An exposed phenylalanine near the C-terminus marks the binding site on YcgZ, a two-component-system connector protein from an unclassified Erwinia. The binder is an antibody Fv, with its heavy chain (HC) and light chain (LC) each numbered sequentially. All structures and outcomes here are computed, and none has been checked by experiment.

Target: MRQSGHESENAENHSHFISSPSLPSQQETMGKIVVEILRSGEPLNRKSLCARLLGHLEAASSQEQERHYHQLIELLFGRT

Starting design: VH: QVQLQQSGAELMKPGASVKISCKATGYTFTYSSWEWVKQRPGHGLEWIGEIDFSSGNAHYNEKFKGKATFTADKSSNTAYMQLSSLTSEDSAVYYCARLHKIPNIPVLYWGQGTSVTVSS VL: DIKMTQSPSSMYASLGERVTITCKASQDVNDGVNWFQQKPGKSPKTLIYRADFPMDGVPSRFSGSGSGQDYSLTISSLEYEDMGIYYCLQNEQDPATFGSGTKLEIK

This is the structural model for those sequences.
């Protein structure tokens, strides 16, 4: 239902009512990967980030996962 | 990870045509194409061309226009390359590969190769 | 078409030796260079993409470098499993074009 006296909210705007897994935000995914790299003792740089993102992309099982990681790699290389 | 299985070796006569298949298994990456590459013993590798997975549009290296024809069957996740009017210069190992069209870093995953021998 | 001039065409090296293979493009290819390894009777295996990005699972002794027209693949300490033929590929401009290969043998 559109707004008829309540704020327009998308399920993706809430941390809360998620009853089943949904894709994390771009920030959540990148944050997780950065932490994994730092904890592993690998250098944190574009190469290590890209390698992890490619690994996830190759493990994708849906079009939505594919798009998510594809867009993060685009972001990593700063497409303008 | 995608796995590519190509059809078996072919022994052909000059003037014949041959069709090589390449079946992908595993998750099919949407932003991808099938690539075809020729390798003659001791002569390195030549790019023949590609067919886009989603659109089915084919693009050919000018050297192979009229020699190679690409098709694909999306439902069976199988691509085909037909070589026409075979000569001894067509004797080679032919690879299919899957190109993941990642912006700025396209990545290739290779099939096992198909040997074609043309003898008179 | 962009010509990729790869050298040497073949070489012998000892275990533990540092090995460098070079490719020169006939024009600037903007880091659109990839390196493949092919062992006898096997399909090519991608090692390095975009000049210096290693594929996942590629041993750290392999590294790529270069820019513009001049690119290199280096094996910092040669091991027996590294024998084979190495190719460079430019994919900046169609048609994609390959170097002629470098056969690497252990002496």
């Amino acid at each position: 239902m559109r707004q008829s006296g309540h704020e327009s909210e998308n399920a993706e705007n809430h941390s809360h009512f998620i009853s089943s897994p949904s894709l994390p935000s771009q920030q959540e995914t990148m944050g997780k990967i950065v932490v994994e790299i730092l904890r592993s003792g690998e250098p944190l740089n574009r190469k290590s980030l890209c390698a992890r993102l490619l690994g996830h992309l190759e493990a994708a099982s849906s079009q939505e996962q594919e798009r998510h990681y594809h867009q993060l790699i685009e972001l990593l290389f700063g497409r303008t | 990870q995608v796995q590519l299985q190509q059809s078996g070796a072919e022994l052909m006569k000059p003037g014949a045509s041959v069709k090589i298949s390449c079946k992908a298994t595993g998750y099919t990456f949407t932003y991808s194409s099938w690539e075809w590459v020729k390798q003659r013993p001791g002569h390195g590798l030549e790019w023949i061309g590609e067919i886009d997975f989603s659109s089915g549009n084919a693009h050919y290296n000018e050297k192979f226009k009229g020699k190679a024809t690409f098709t694909a069957d999306k439902s069976s996740n199988t691509a085909y390359m037909q070589l026409s009017s075979l000569t001894s210069e067509d004797s080679a190992v032919y690879y299919c590969a899957r190109l993941h069209k990642i912006p700025n870093i396209p990545v290739l995953y290779w099939g096992q190769g198909t040997s074609v021998t043309v003898s008179s | 078409d962009i010509k990729m001039t790869q050298s040497p065409s073949s070489m012998y090296a000892s275990l533990g030796e540092r090995v460098t293979i070079t490719c020169k493009a006939s024009q600037d290819v903007n880091d659109g260079v990839n390196w493949f390894q092919q062992k006898p009777g096997k399909s090519p295996k991608t090692l390095i993409y975009r000049a210096d990005f290693p594929m996942d699972g590629v041993p750290s002794r392999f590294s790529g470098s270069g820019s513009g027209q001049d690119y290199s693949l280096t094996i910092s300490s040669l091991e027996y499993e590294d024998m084979g033929i190495y190719y460079c590929l430019q994919n900046e401009q169609d048609p994609a074009t390959f170097g002629s290969g470098t056969k690497l043998e252990i002496k």

Initially, HC CDR1 lies against target Leu57 and Glu66, HC CDR3 covers Leu54, Ile73 and Phe77, and LC CDR2 meets Lys47 and Phe77. Each mutant is built on and compared with the working design, the best so far. Binder residues carry a chain label, and unlabelled residues are the target's.

## Mutant 1: HC I102R + Y109E

In CDR3, HC Ile102 packs against Ile73, and HC Tyr109 hydrogen-bonds to Glu58. The predicted effect is neutral. The arginine only grazes His70 and Glu74, and the glutamate makes no lasting contact. New packing elsewhere, including HC Pro106 on Leu54, may compensate.

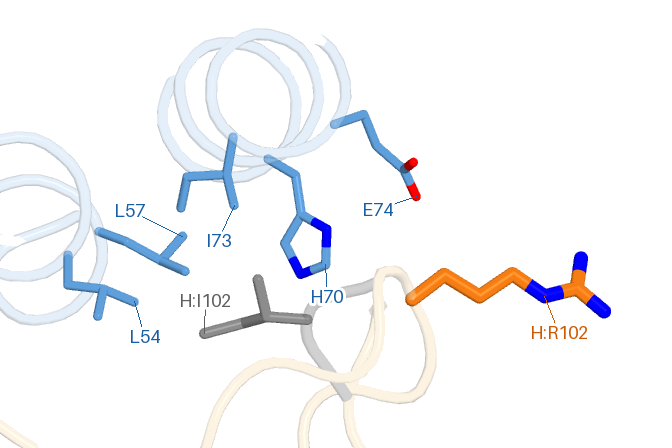
HC I102R near target His70, Ile73 and Glu74, with the old side chain gray, the new one orange and target residues blue. Each close-up shows one of several predicted models, with close polar atoms joined by dashes; some don't hold up in repeat predictions, and the text doesn't count them.

## Mutant 2: HC D52V

HC Asp52, in CDR2, has no stable contact with the target. The mutant ranks about level with the working design. In a shifted pose the valine rests on Glu7, while the HC Tyr31 backbone loses its hydrogen bond to Glu66, apparently an even trade.

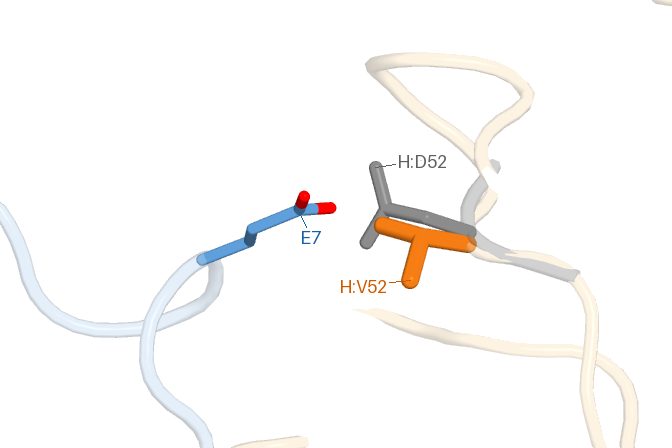
HC D52V and target Glu7, with the old binder laid onto the new pose.

## Mutant 3: LC R50H + D52N

In CDR2, LC Arg50 lies against Phe77, and LC Asp52 forms a salt bridge with Lys47. The calculation shows no preference. The pose moves, the histidine hydrogen-bonds to Gln3, and the asparagine touches Lys47 without the charge pairing. Added HC contacts with Met1 may offset the lost bridge.

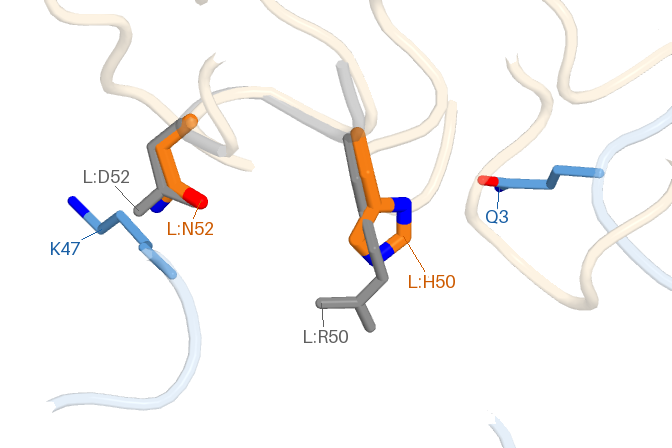
LC R50H + D52N with target Gln3 and Lys47, the old binder overlaid on the new pose.

## Mutant 4: HC W34R

HC Trp34, at the end of CDR1, makes no steady target contact. The change brings a large predicted gain and enters the working design. The arginine does not engage the target either, but HC Arg98 now forms a salt bridge with Glu58, HC Tyr31 packs on Glu66, and HC Ile105 reaches Cys50. The effect is probably indirect, through the positioning of the loops.

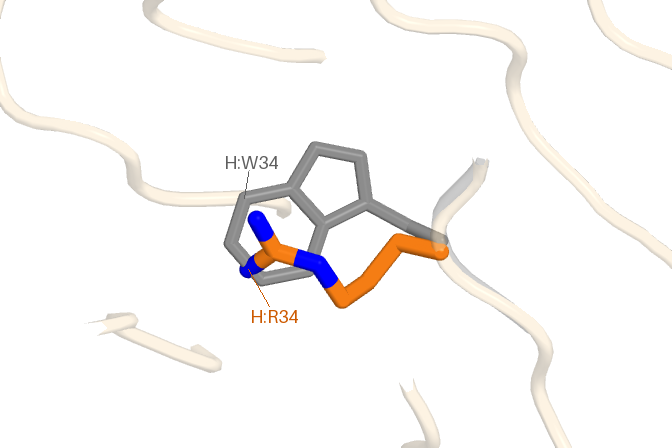
HC W34R, with the old binder laid onto the new pose and no target residue close enough to draw.

## Mutant 5: LC F53N + N91V

LC Phe53 packs against Arg46, Lys47, Cys50 and Phe77, while LC Asn91, in CDR3, contacts Met1 and Gln3. This mutant ranks far worse. The pose shifts, the new asparagine scarcely reaches Lys47, and the valine is disengaged. A small polar group probably cannot replace a ring spanning this patch, though either change could contribute.

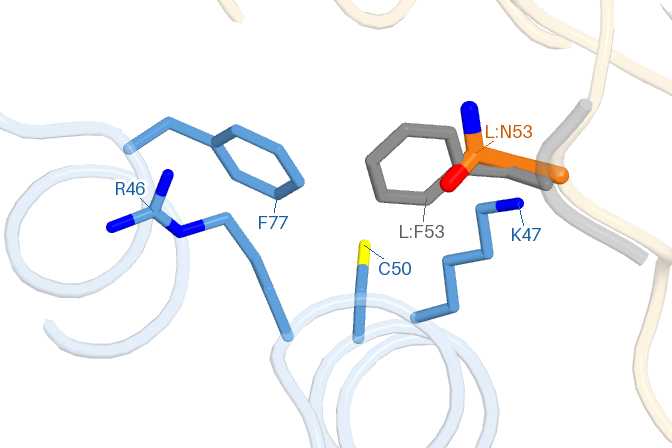
LC F53N beside target Arg46, Lys47, Cys50 and Phe77.

## Mutant 6: HC F29N + E50N

HC Phe29, in CDR1, rests on Leu57, Glu58 and Glu66, and HC Glu50, in CDR2, brushes Met1. The pair is disfavored by the calculation. HC Asn29 keeps only a faint contact with Glu66, and HC Asn50 has none. Lost nonpolar packing on Leu57 is the likelier cause.

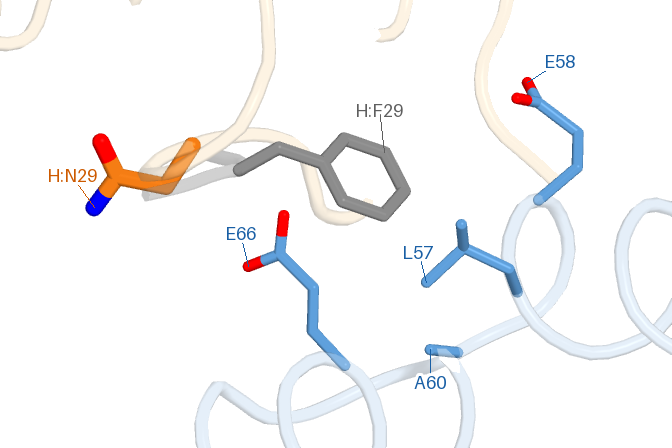
HC F29N near target Leu57, Glu58, Ala60 and Glu66.

## Mutant 7: HC N104D + LC G32L

HC Asn104, in CDR3, shares a backbone hydrogen bond with Gln3, which LC Gly32, in CDR1, just reaches. The predicted effect is positive, and both changes are kept. The aspartate retains that bond, adds one to the Gly5 backbone and forms a salt bridge with Arg79, while the leucine packs on Ser4. Charge pairing and a closer hold on the target's N-terminus are both plausible reasons.

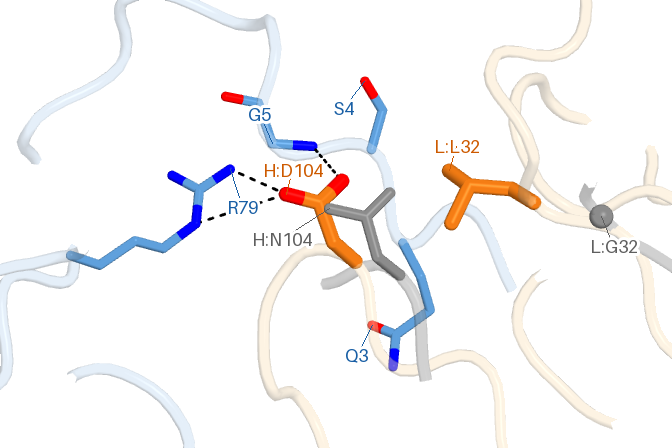
HC N104D + LC G32L with target Gln3, Ser4, Gly5 and Arg79.

## Mutant 8: HC Y31R + LC D56E

HC Tyr31 hydrogen-bonds to Gln63 and packs on Glu66 and His70, while LC Asp56, in CDR2, skims Ala51. The ranking is essentially unchanged. The arginine preserves a backbone bond to Glu66 and the His70 packing, and its new salt bridge to Glu74 may replace what the ring supplied. The glutamate remains peripheral.

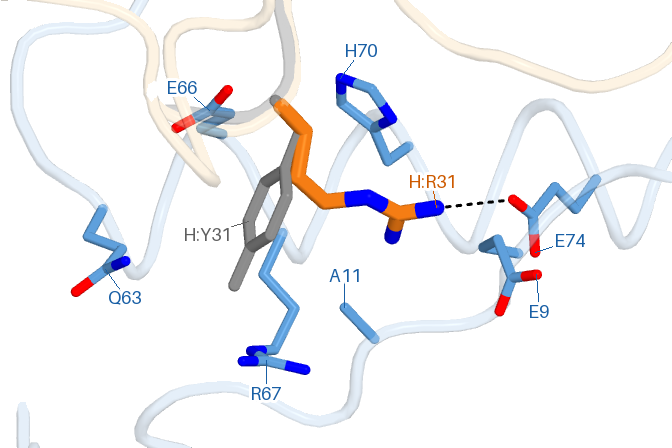
HC Y31R among target residues including Gln63, Glu66, His70 and Glu74.

## Mutant 9: HC I105V + LC D56M

HC Ile105 sits on Leu54, Ile73 and Phe77, with a backbone bond to Gln3, and LC Asp56 lightly touches Ala51. The mutant ranks better and becomes the working design. The valine keeps the hydrophobic contacts and adds Cys50, and the methionine packs on Ala51 and Arg52. Improved nonpolar fit at either position may outweigh the loss of the Gln3 bond and of HC contacts with Met1.

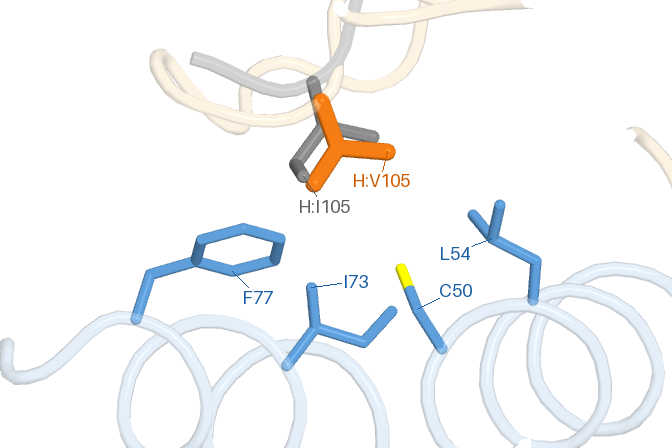
HC I105V against target Cys50, Leu54, Ile73 and Phe77.

## Mutant 10: HC S32T + P103G

HC Ser32, in CDR1, has no persistent target contact, and HC Pro103, in CDR3, only brushes Arg79. The result is a predicted loss. Neither new residue engages the target, so contacts explain little. Glycine may loosen a loop that proline holds in shape.

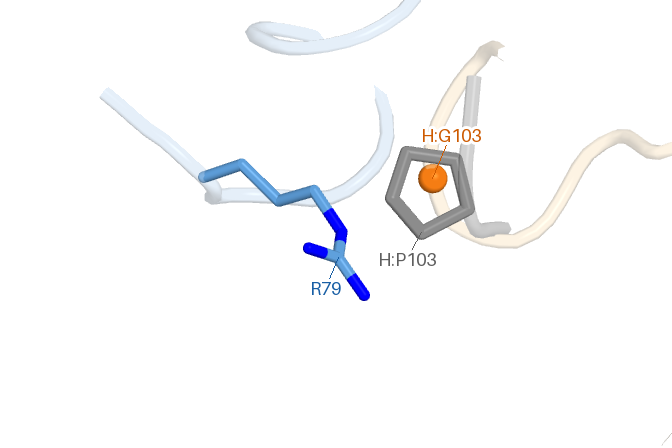
HC P103G near target Arg79.

## Mutant 11: LC D52N + P54I

Both LC Asp52 and LC Pro54 pack on Lys47, and the aspartate adds a salt bridge and a backbone hydrogen bond. The calculation strongly disfavors this mutant. No reliable pose emerges, so new contacts cannot be assigned. LC D52N was tolerated in mutant 3, which suggests that losing the proline matters, or that the bridge counts for more in this background.

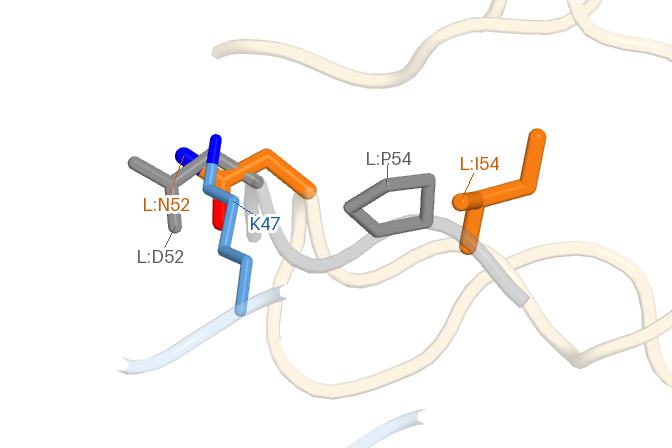
LC D52N + P54I beside target Lys47.

## Mutant 12: HC F29Q

HC Phe29 still covers Leu57, Glu58 and Glu66. Here the predicted effect is negative. Glutamine hydrogen-bonds to the Leu57 backbone and packs on Glu66, while HC Tyr27 loses Ala60. This lone change suggests that a polar bond does not repay the loss of the ring's broad packing.

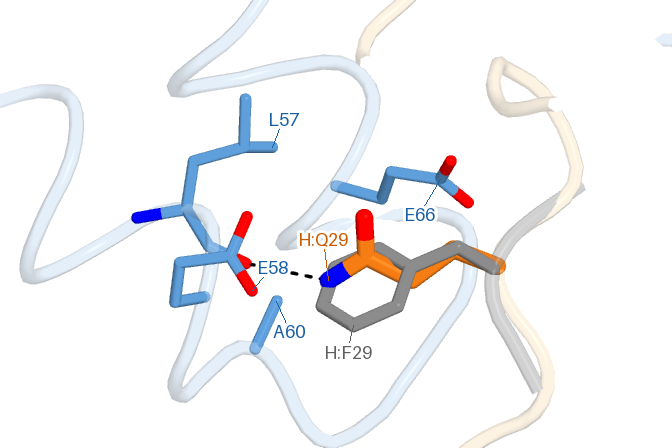
HC F29Q with target Leu57, Glu58, Ala60 and Glu66, the old binder overlaid on the new pose.

## Mutant 13: HC Y27W + F29L

HC Tyr27 lies along Ala60 to Gln63 and hydrogen-bonds to Glu66 and the Gln63 backbone, next to HC Phe29 on Leu57. The mutant ranks worse. In an altered pose, tryptophan packs on Ser61 to Gln63 without either hydrogen bond, and leucine touches only Glu66. Hydrophobic character alone seems insufficient for this pair of positions.

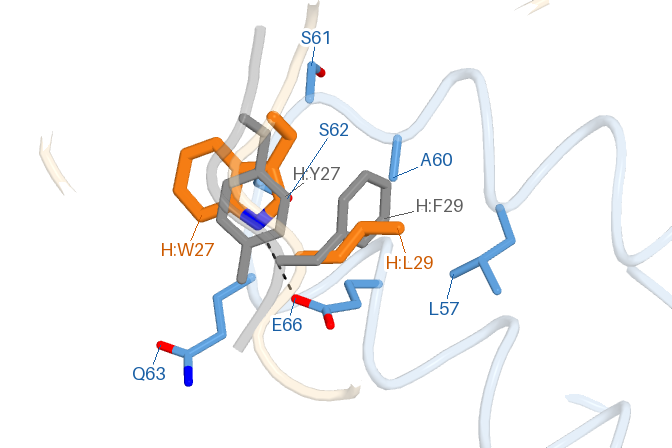
HC Y27W + F29L near target Leu57, Ala60 to Gln63 and Glu66, with the old binder laid onto the new pose.

## Mutant 14: HC Y31V + LC D52Q

HC Tyr31 contacts Glu66 and His70, and LC Asp52 pairs with Lys47. A large predicted loss follows. The valine barely reaches Arg67, the glutamine touches Lys47 without a salt bridge, and the shifted pose pulls HC Tyr27 off Gln63 and HC Phe29 off Leu57. Weakening both ends of the interface together is the probable cause.

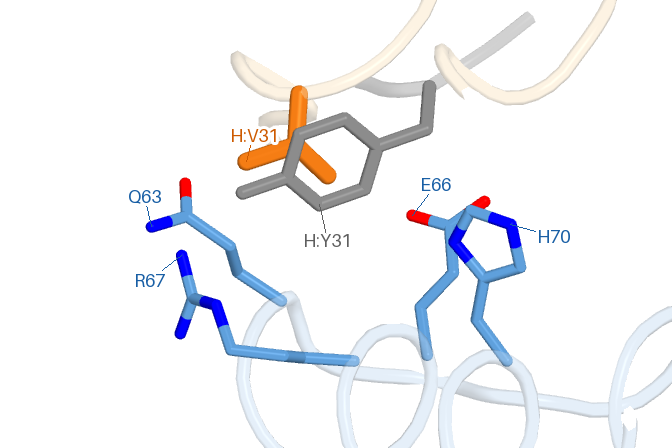
HC Y31V near target Gln63, Glu66, Arg67 and His70.

## Mutant 15: HC I102V + LC D52Q

HC Ile102 packs on His70 and Ile73, and LC Asp52 bridges to Lys47. The predicted effect is strongly negative. The valine loses contact, the glutamine again offers only packing, and the binder shifts, losing HC CDR1 contacts. Sharing LC D52Q with mutant 14 casts suspicion on that change, although it is never tested alone.

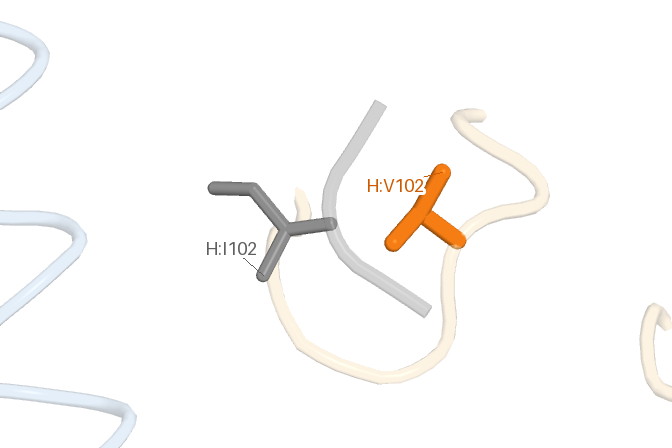
HC I102V, with the old binder overlaid on the new pose and no target residue near enough to draw.

## Mutant 16: LC R50Y + F53V

LC Arg50 rests on Phe77, close to the like-charged Arg46, and LC Phe53 spans Arg46, Lys47, Cys50 and Phe77. The mutant ranks much worse. The pose changes, tyrosine turns to Lys47, and valine only skims Lys47 and Ala51, leaving neither on Phe77. As in mutant 5, losing the phenylalanine ring is a likely cause, and any relief of charge repulsion does not make up the difference.

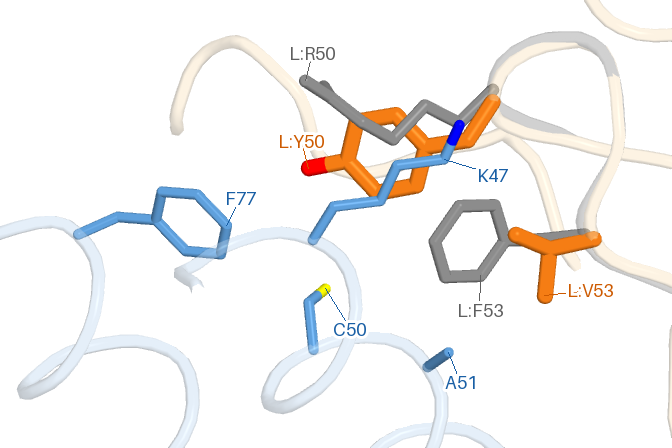
LC R50Y + F53V with target Lys47, Cys50, Ala51 and Phe77, the old binder laid onto the new pose.

## Final design

The best design is mutant 9, which carries HC W34R + N104D + I105V and LC G32L + D56M. It ranks far better than the start, and its interface is predicted with confidence.

Final sequence: VH: QVQLQQSGAELMKPGASVKISCKATGYTFTYSSREWVKQRPGHGLEWIGEIDFSSGNAHYNEKFKGKATFTADKSSNTAYMQLSSLTSEDSAVYYCARLHKIPDVPVLYWGQGTSVTVSS VL: DIKMTQSPSSMYASLGERVTITCKASQDVNDLVNWFQQKPGKSPKTLIYRADFPMMGVPSRFSGSGSGQDYSLTISSLEYEDMGIYYCLQNEQDPATFGSGTKLEIK

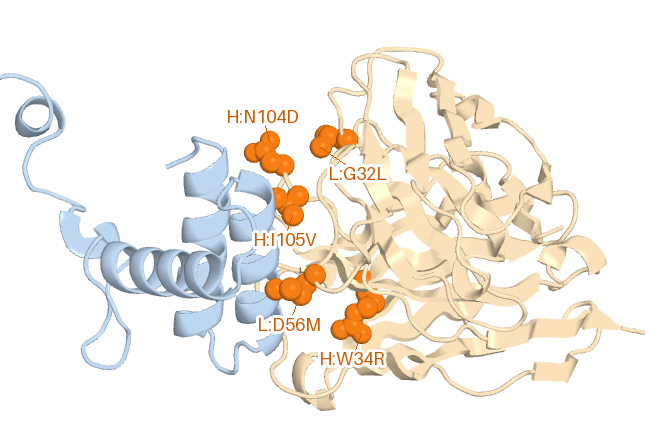
The whole final complex, with the target pale blue, the binder pale orange and side chains that differ from the start as orange spheres.

## What the predictions favor

The predictions favor nonpolar cover over Cys50, Leu54, Ile73 and Phe77, supplied by a compact branched residue at HC 105 and phenylalanine at LC 53. Around Leu57 and Glu66, they favor phenylalanine at HC 29 and a hydrogen-bonding tyrosine at HC 27. A long side chain, tyrosine or arginine, suits HC 31 beside His70.

The preferred design matches the surrounding charges, with LC Asp52 on Lys47, HC Asp104 on Arg79 and HC Arg98 on Glu58. That last pair appears with arginine at HC 34, the only change shown to give a predicted gain alone. Methionine at LC 56 and leucine at LC 32 accompany gains made with other changes.

The calculations argue against smaller or polar replacements at HC 29 and LC 53. On evidence from paired changes, they also discourage glutamine at LC 52 and the replacement of HC Pro103 or LC Pro54.